# Designing a minibinder for acyl carrier protein

The target was a bacterial acyl carrier protein.

Target sequence: MADTLERVKALFIEKLEIKAEALTPEATLESLGLDSLDKIEFVFTLEDEFKISFPERKIELNTVQDVINIIDKLIAEKQAKA

Starting minibinder: SLEELEALVERILNEILDFIISTLQSEGFIVDRGFVQLAEKGGRPLIVVGIDARRRSDPSRPVRVLTERVPSEDAVDEMIDAILEELNQ

Structure prediction before any mutation:
């Protein structure tokens, strides 16, 4: 959803201090400078923000759009089980 | 093989997590979720543990804790202390 994109971008900016102009859907997490600890911490933050649980901690998250797609999927799965 | 070493490491990490969870339960916490992963920052290896827990006496107030340590003999005890410190706030 569009709200997911804006919320995820805000977390990138606030928590990882990434400039807004760098946060395109096509941007890779590698190009944004995230190391493996950064990714773990960011996933933890995403789980808290969206009230979701990632099923595996080693999820391949390549781009900003990939993050958004996974979050939307997990939100939809949570709502289907509620 | 590398695959066998990776499996052994993962088993050891899960045993550490199980020990941490058991310790928290003995301290009066309900542990809803926990994870353990290896990571690195600035070339340093790290053990990362995340815990979602709440007090048995106050189950409506969940707390999430993330902690990390460089591997050492004291790392597990230090992580338990850090998690308990956060949970007891």
């Amino acid at each position: 959803m569009a709200d997911t994109l804006e919320r995820v971008k805000a977390l990138f900016i606030e928590k990882l201090e990434i400039k807004a102009e760098a946060l395109t859907p096509e941007a890779t997490l590698e190009s944004l400078g995230l190391d493996s600890l950064d990714k773990i911490e960011f996933v933890f933050t995403l789980e808290d923000e969206f009230k979701i649980s990632f099923p595996e901690r080693k999820i391949e998250l390549n781009t900003v759009q990939d993050v958004i797609n996974i979050i939307d999927k997990l939100i939809a799965e949570k709502q289907a089980k509620a | 093989s590398l695959e066998e070493l990776e499996a052994l490491v993962e088993r050891i990490l899960n045993e550490i997590l199980d020990f941490i969870i058991s310790t928290l339960q003995s301290e009066g916490f309900i542990v809803d979720r926990g994870f353990v992963q290896l990571a690195e920052k600035g070339g340093r290896p790290l053990i990362v543990v995340g815990i979602d827990a709440r007090r048995r006496s106050d189950p409506s107030r969940p707390v999430r804790v993330l902690t990390e340590r460089v591997p050492s003999e004291d790392a597990v005890d230090e992580m338990i202390d850090a998690i308990l410190e956060e949970l007891n706030q």

All structures and outcomes described here are model predictions rather than experimental results.

## The binder's sheet and the target's helix

The first step combined Gln37Arg, Glu40Leu, Lys41Leu and Arg64Met. After these edits, the predicted affinity was far lower. Binder Lys41 had formed salt bridges with target Asp35 and Asp38, and binder Arg64 with target Glu47 and Asp48. Neutral side chains cannot make such pairs, a plausible cost, but the variant could not be placed reliably on the target.

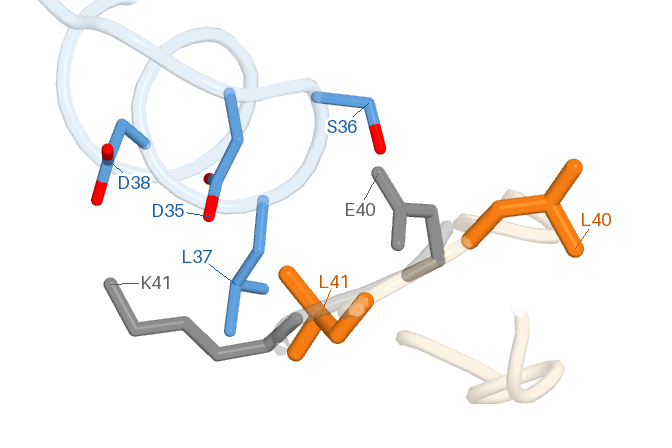
Lys41Leu and Glu40Leu, laid onto the earlier pose near target Asp35, Ser36, Leu37 and Asp38, with old side chains gray, new ones orange and target residues blue. Each close-up shows one of several predicted models, with close polar atoms joined by dashes; the description keeps to bonds found in a majority of the models.

Next came Lys41Tyr, Leu46Ile, Gly50Leu and Val65Phe. Against the best design so far, still the starting sequence, this variant was probably a much weaker binder. Binder position 41 again lost its charge, while two residues at the fringe of target Phe44 grew bulkier. With no dependable pose, these effects could not be separated.

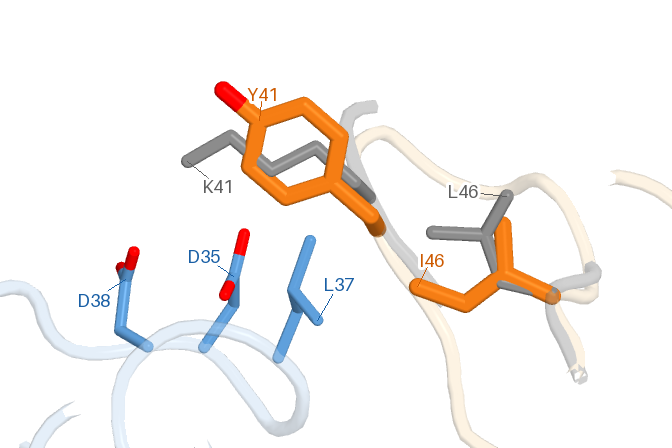
Lys41Tyr and Leu46Ile, laid onto the earlier pose near target Asp35, Leu37 and Asp38.

With Phe35Ile and Glu68His, engagement with the target likely faded. The binder's Phe35 had rested against target Ile40, Phe44 and Arg57, whereas isoleucine made no lasting contact, and binder Gln37 also let go of Arg57. The new His68 lay against target Leu37, apparently without making up the difference.

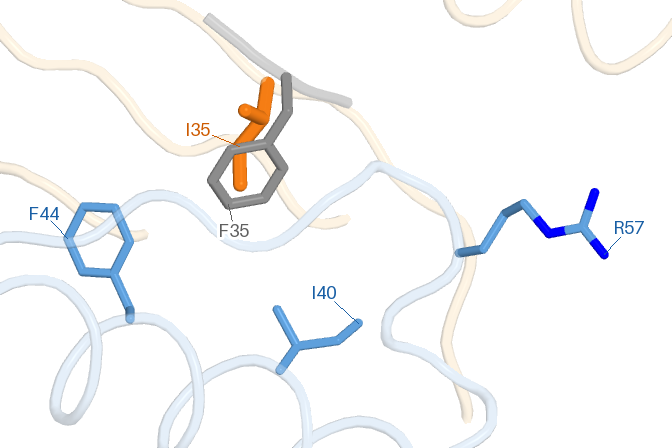
Phe35Ile with target Ile40, Phe44 and Arg57.

Lys41Glu was then examined alone, and the result was a loss in predicted binding. Glutamate still touched target Leu37 but gave up the salt bridges to Asp35 and Asp38, suggesting that this pose relied on the positive charge. The binder's first helix gained contacts with target Arg57 as binder Gln37 lost them.

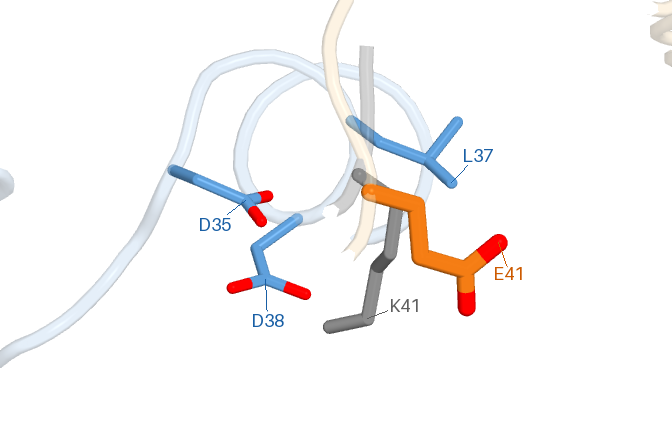
Lys41Glu with target Asp35, Leu37 and Asp38.

Glu10Asp and Glu68Asn together seemed favorable to modelled binding, and both were carried forward. Binder Glu68 had sat near target Glu41, so a neutral asparagine may have relieved repulsion. Position 10, in the binder's first helix, merely lost a faint contact with target Lys58. Neither edit was tested alone.

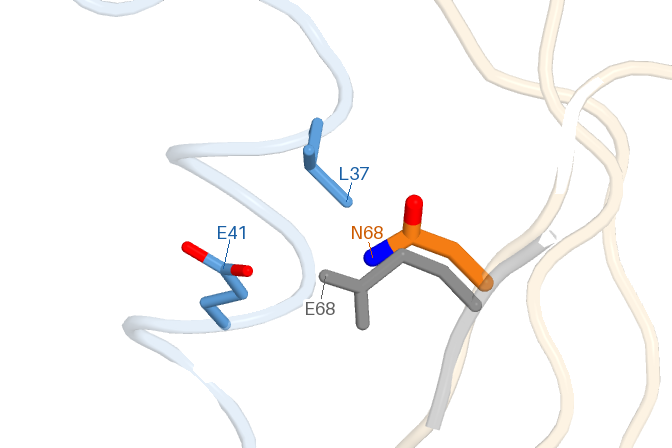
Glu68Asn with target Leu37 and Glu41.

## Strands 1 and 2

After Thr23Ile, Phe35Ser, Gln37Phe and Val65Phe, the computed affinity was lower than that of the best design so far. Binder Ser35 kept none of the aromatic ring's packing. Binder Phe37 still met target Ile40 but lacked the amide that had hydrogen-bonded to the backbone of target Arg57. The new residues at binder positions 23 and 65 made no consistent contact.

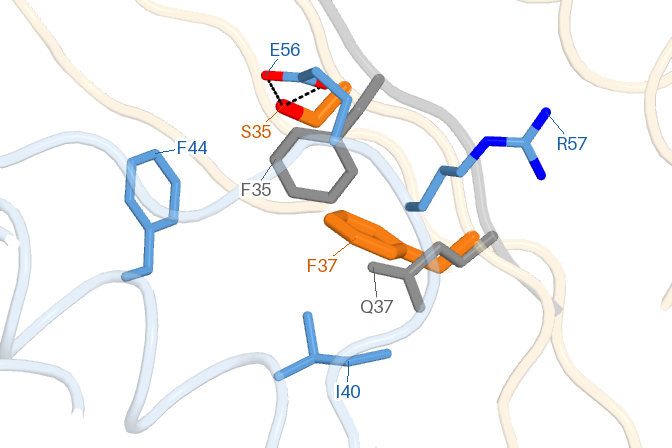
Gln37Phe and Phe35Ser with target Ile40, Phe44, Glu56 and Arg57.

Lys41Glu was tried again, now in the design carrying Asp10 and Asn68, and this variant was predicted to be much the weaker binder. No reliable pose emerged. As before, replacing a lysine paired with target Asp35 and Asp38 presumably exchanged attraction for repulsion.

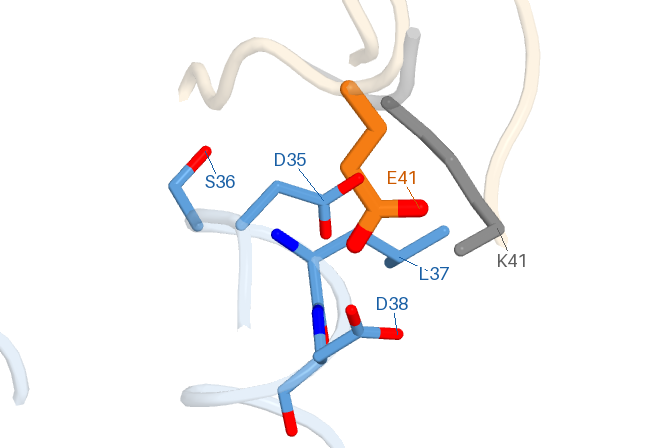
Lys41Glu, laid onto the earlier pose near target Asp35, Ser36, Leu37 and Asp38.

The following step brought Glu40Lys, Val48Ala, Asp52Leu and Leu66Gln, and engagement likely weakened. Binder Val48 had packed against target Ile40, and binder Leu66 against target Glu41 and Phe44. The smaller alanine and polar glutamine only grazed the surface, suggesting a loss of nonpolar packing. Binder position 40 also lost its backbone hydrogen bonds to target Ser36 and Leu37, while Leu52 stayed peripheral.

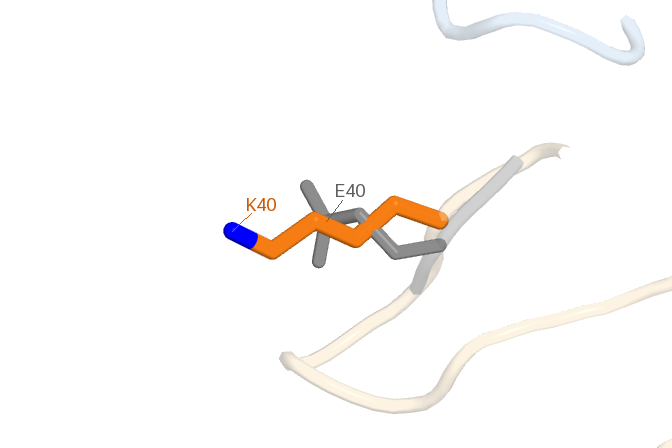
Glu40Lys, with the old binder laid onto the new pose and no target residue near enough to draw.

Phe35Ser, Lys41Glu, Arg44Val and Val49Ala were examined together, and the result was a predicted gain over the best design so far. All four were retained. The binder shifted on the target: Ser35 now touched target Phe44 and hydrogen-bonded to Glu56, while binder Glu41 hydrogen-bonded to target Ser36, despite lying near the like charge of Asp35. Binder Asp10, Leu13 and Asn14 gathered around target Arg57.

Phe35Ser and Lys41Glu had both appeared in losing variants, so the new pose probably gave them partners they had lacked. Binder Val44 made no stable contact and Ala49 only brushed target Ile40, leaving their contributions unclear.

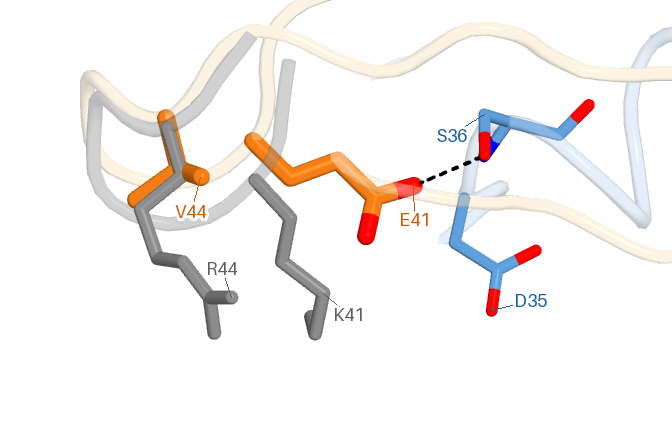
Lys41Glu and Arg44Val near target Asp35 and Ser36, with the old binder laid onto the new pose.

Placed in this design, Val36Tyr and Val48Trp seemed highly unfavorable to predicted binding. The backbone of binder Val36 had hydrogen-bonded to target Glu56 and Arg57, and binder Val48 had fitted against target Ser36, Leu37 and Ile40. Large aromatic rings may have crowded this close fit, though there was no trustworthy pose to confirm it.

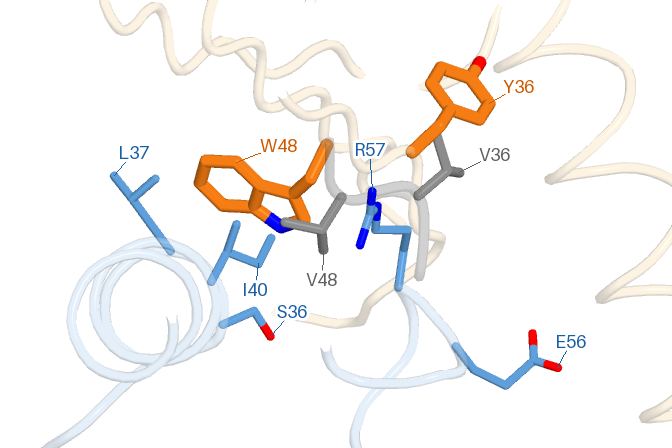
Val48Trp and Val36Tyr with target Ser36, Leu37, Ile40, Glu56 and Arg57.

## Around target Arg57 and Phe44

After Leu13Ala and Asn14Glu, the expected affinity was lower. Binder Leu13 had packed against target Arg57 and Asn14 had hydrogen-bonded to it, but neither replacement held on, even though glutamate offered a complementary charge. Binder Ser35 and Val36 also lost their hydrogen bonds to this loop, suggesting that the helix helped keep it beside the strand.

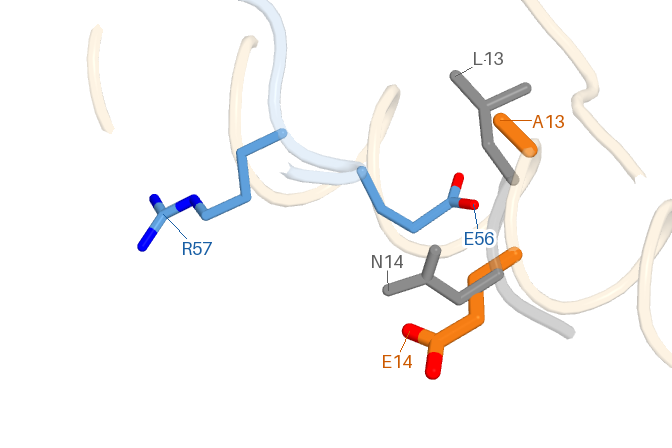
Asn14Glu and Leu13Ala with target Glu56 and Arg57.

Compared with the best design so far, the variant with Gln37Lys, Ala39Gly, Leu46Gln and Arg64Tyr was probably a far weaker binder. Binder Gln37 had hydrogen-bonded to the backbone of target Glu56, while binder Arg64 had lain against target Phe44 and paired with Asp48. Disturbing these contacts may have mattered more than altering the two residues that skimmed target Ser36, but the variant had no convincing pose.

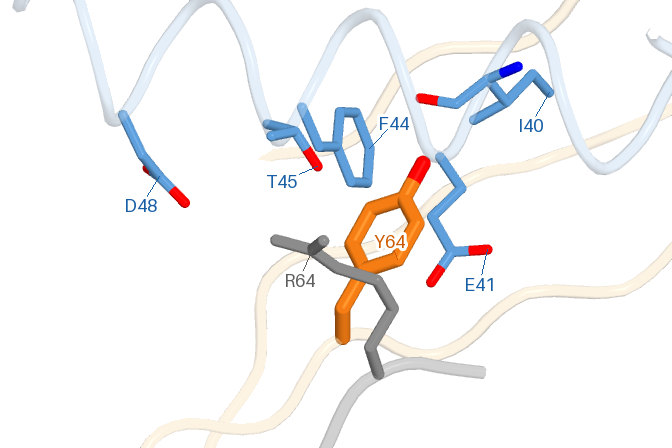
Arg64Tyr, laid onto the earlier pose near target Ile40, Glu41, Phe44, Thr45 and Asp48.

With Arg33Lys, Gln37Arg, Leu46Ile and Asp52Glu, engagement likely fell sharply, and the binder could not be positioned with confidence. Binder Arg33 had packed against target Phe44, hydrogen-bonded to its backbone and formed salt bridges with Glu47 and Asp48. Lysine keeps the charge but lacks the broad guanidinium group suited to so many partners. The edits to binder Gln37 and to Asp52, another neighbor of target Phe44, could equally have contributed.

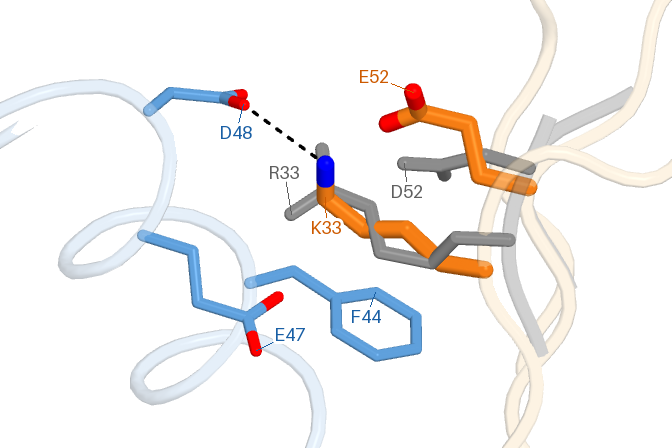
Arg33Lys and Asp52Glu with target Phe44, Glu47 and Asp48.

Examining Asp10Glu, Asn14Gln, Glu41Lys and Arg64Lys together gave a loss in computed binding. Binder Glu10 formed salt bridges with target Arg57 and Lys58, Lys41 with target Asp38, and Lys64 with target Glu47 in place of Asp48. However, the pose shifted, binder Leu13 and Gln14 were out of contact with target Arg57, and binder Arg33 left target Phe44. The new charge pairs apparently did not compensate.

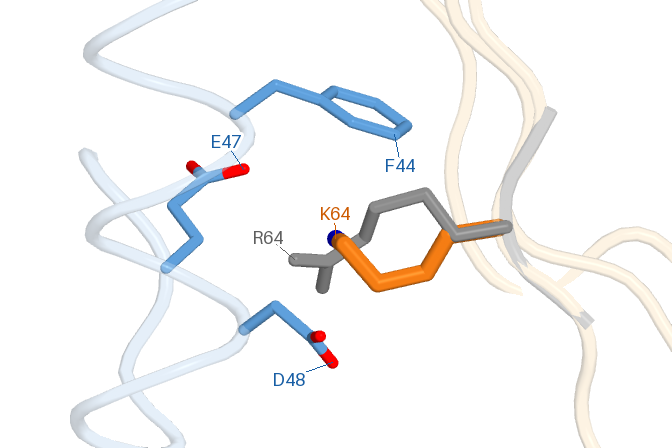
Arg64Lys with target Phe44, Glu47 and Asp48, with the old binder laid onto the new pose.

Asn14Asp alone seemed favorable to modelled binding and was kept. The binder's hydrogen bond to target Arg57 became a salt bridge. Aspartate adds charge while preserving asparagine's reach, which may explain why it made contact where the longer glutamate and glutamine had not, although those came with other edits.

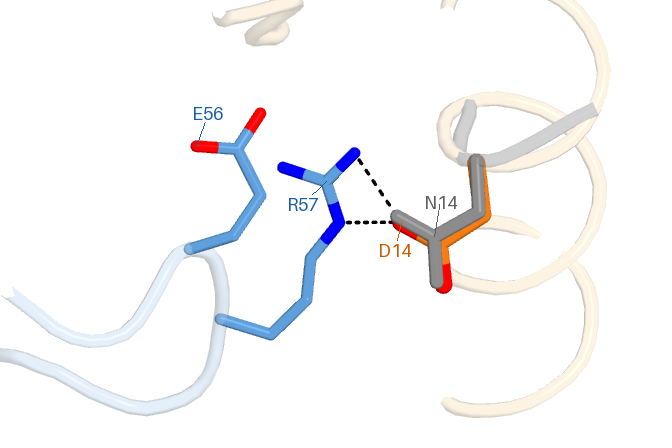
Asn14Asp with target Glu56 and Arg57.

After Asp10Glu, Ser35Phe, Glu41Lys and Asn68Asp, the predicted affinity was far lower. Binder Phe35 regained its packing on target Ile40 and Phe44, and Lys41 paired with target Asp38. Yet the pose moved, breaking the hold of binder Leu13 and Asp14 on target Arg57, and binder Asp68 put a negative charge back beside target Glu41. Residues that suited the starting pose seemed a poor match for this design.

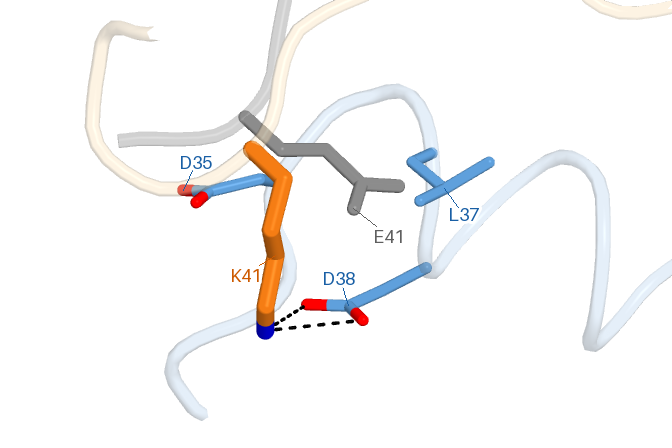
Glu41Lys with target Asp35, Leu37 and Asp38, with the old binder laid onto the new pose.

## The complete interface

The best design overall carried Glu10Asp, Asn14Asp, Phe35Ser, Lys41Glu, Arg44Val, Val49Ala and Glu68Asn. It was predicted to bind far better than the starting design, with a confidently modelled interface.

Final sequence: SLEELEALVDRILDEILDFIISTLQSEGFIVDRGSVQLAEEGGVPLIVAGIDARRRSDPSRPVRVLTNRVPSEDAVDEMIDAILEELNQ

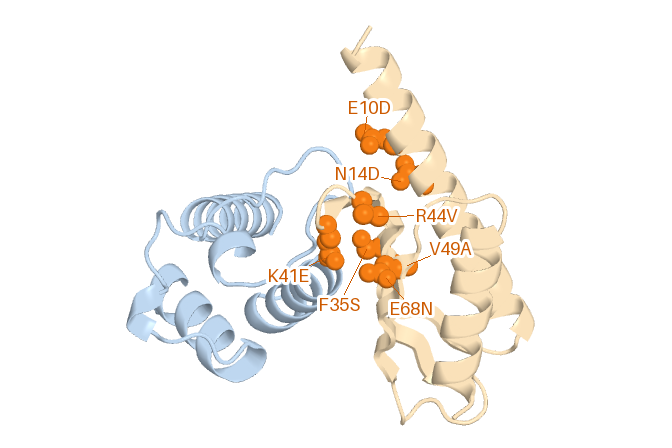
The final complex, with the target pale blue, the binder pale orange and side chains that differ from the start as orange spheres.

At target Arg57, the predictions favor a short acidic side chain at binder position 14, the only gain traced to a single edit, with Leu13 and Asp10 packed alongside. Binder Ser35, Gln37 and the backbone of Val36 supply hydrogen bonds to the same loop.

Over target Leu37 and Ile40, they favor medium-sized nonpolar residues, namely binder Val48 and Leu66. Around target Phe44, Glu47 and Asp48, they favor arginines at binder positions 33 and 64, which combine packing with salt bridges. Near target Glu41, they lean toward a neutral asparagine at binder position 68. Most of these preferences rest on combined edits.

Binder positions 35 and 41 appear to depend on the pose: phenylalanine and lysine suited the first, serine and glutamate the later one. The predictions argue against reversing the charge at 41 in isolation, putting bulky rings at 36 and 48, replacing Gln37, or gaining salt bridges elsewhere at the expense of the hold on target Arg57.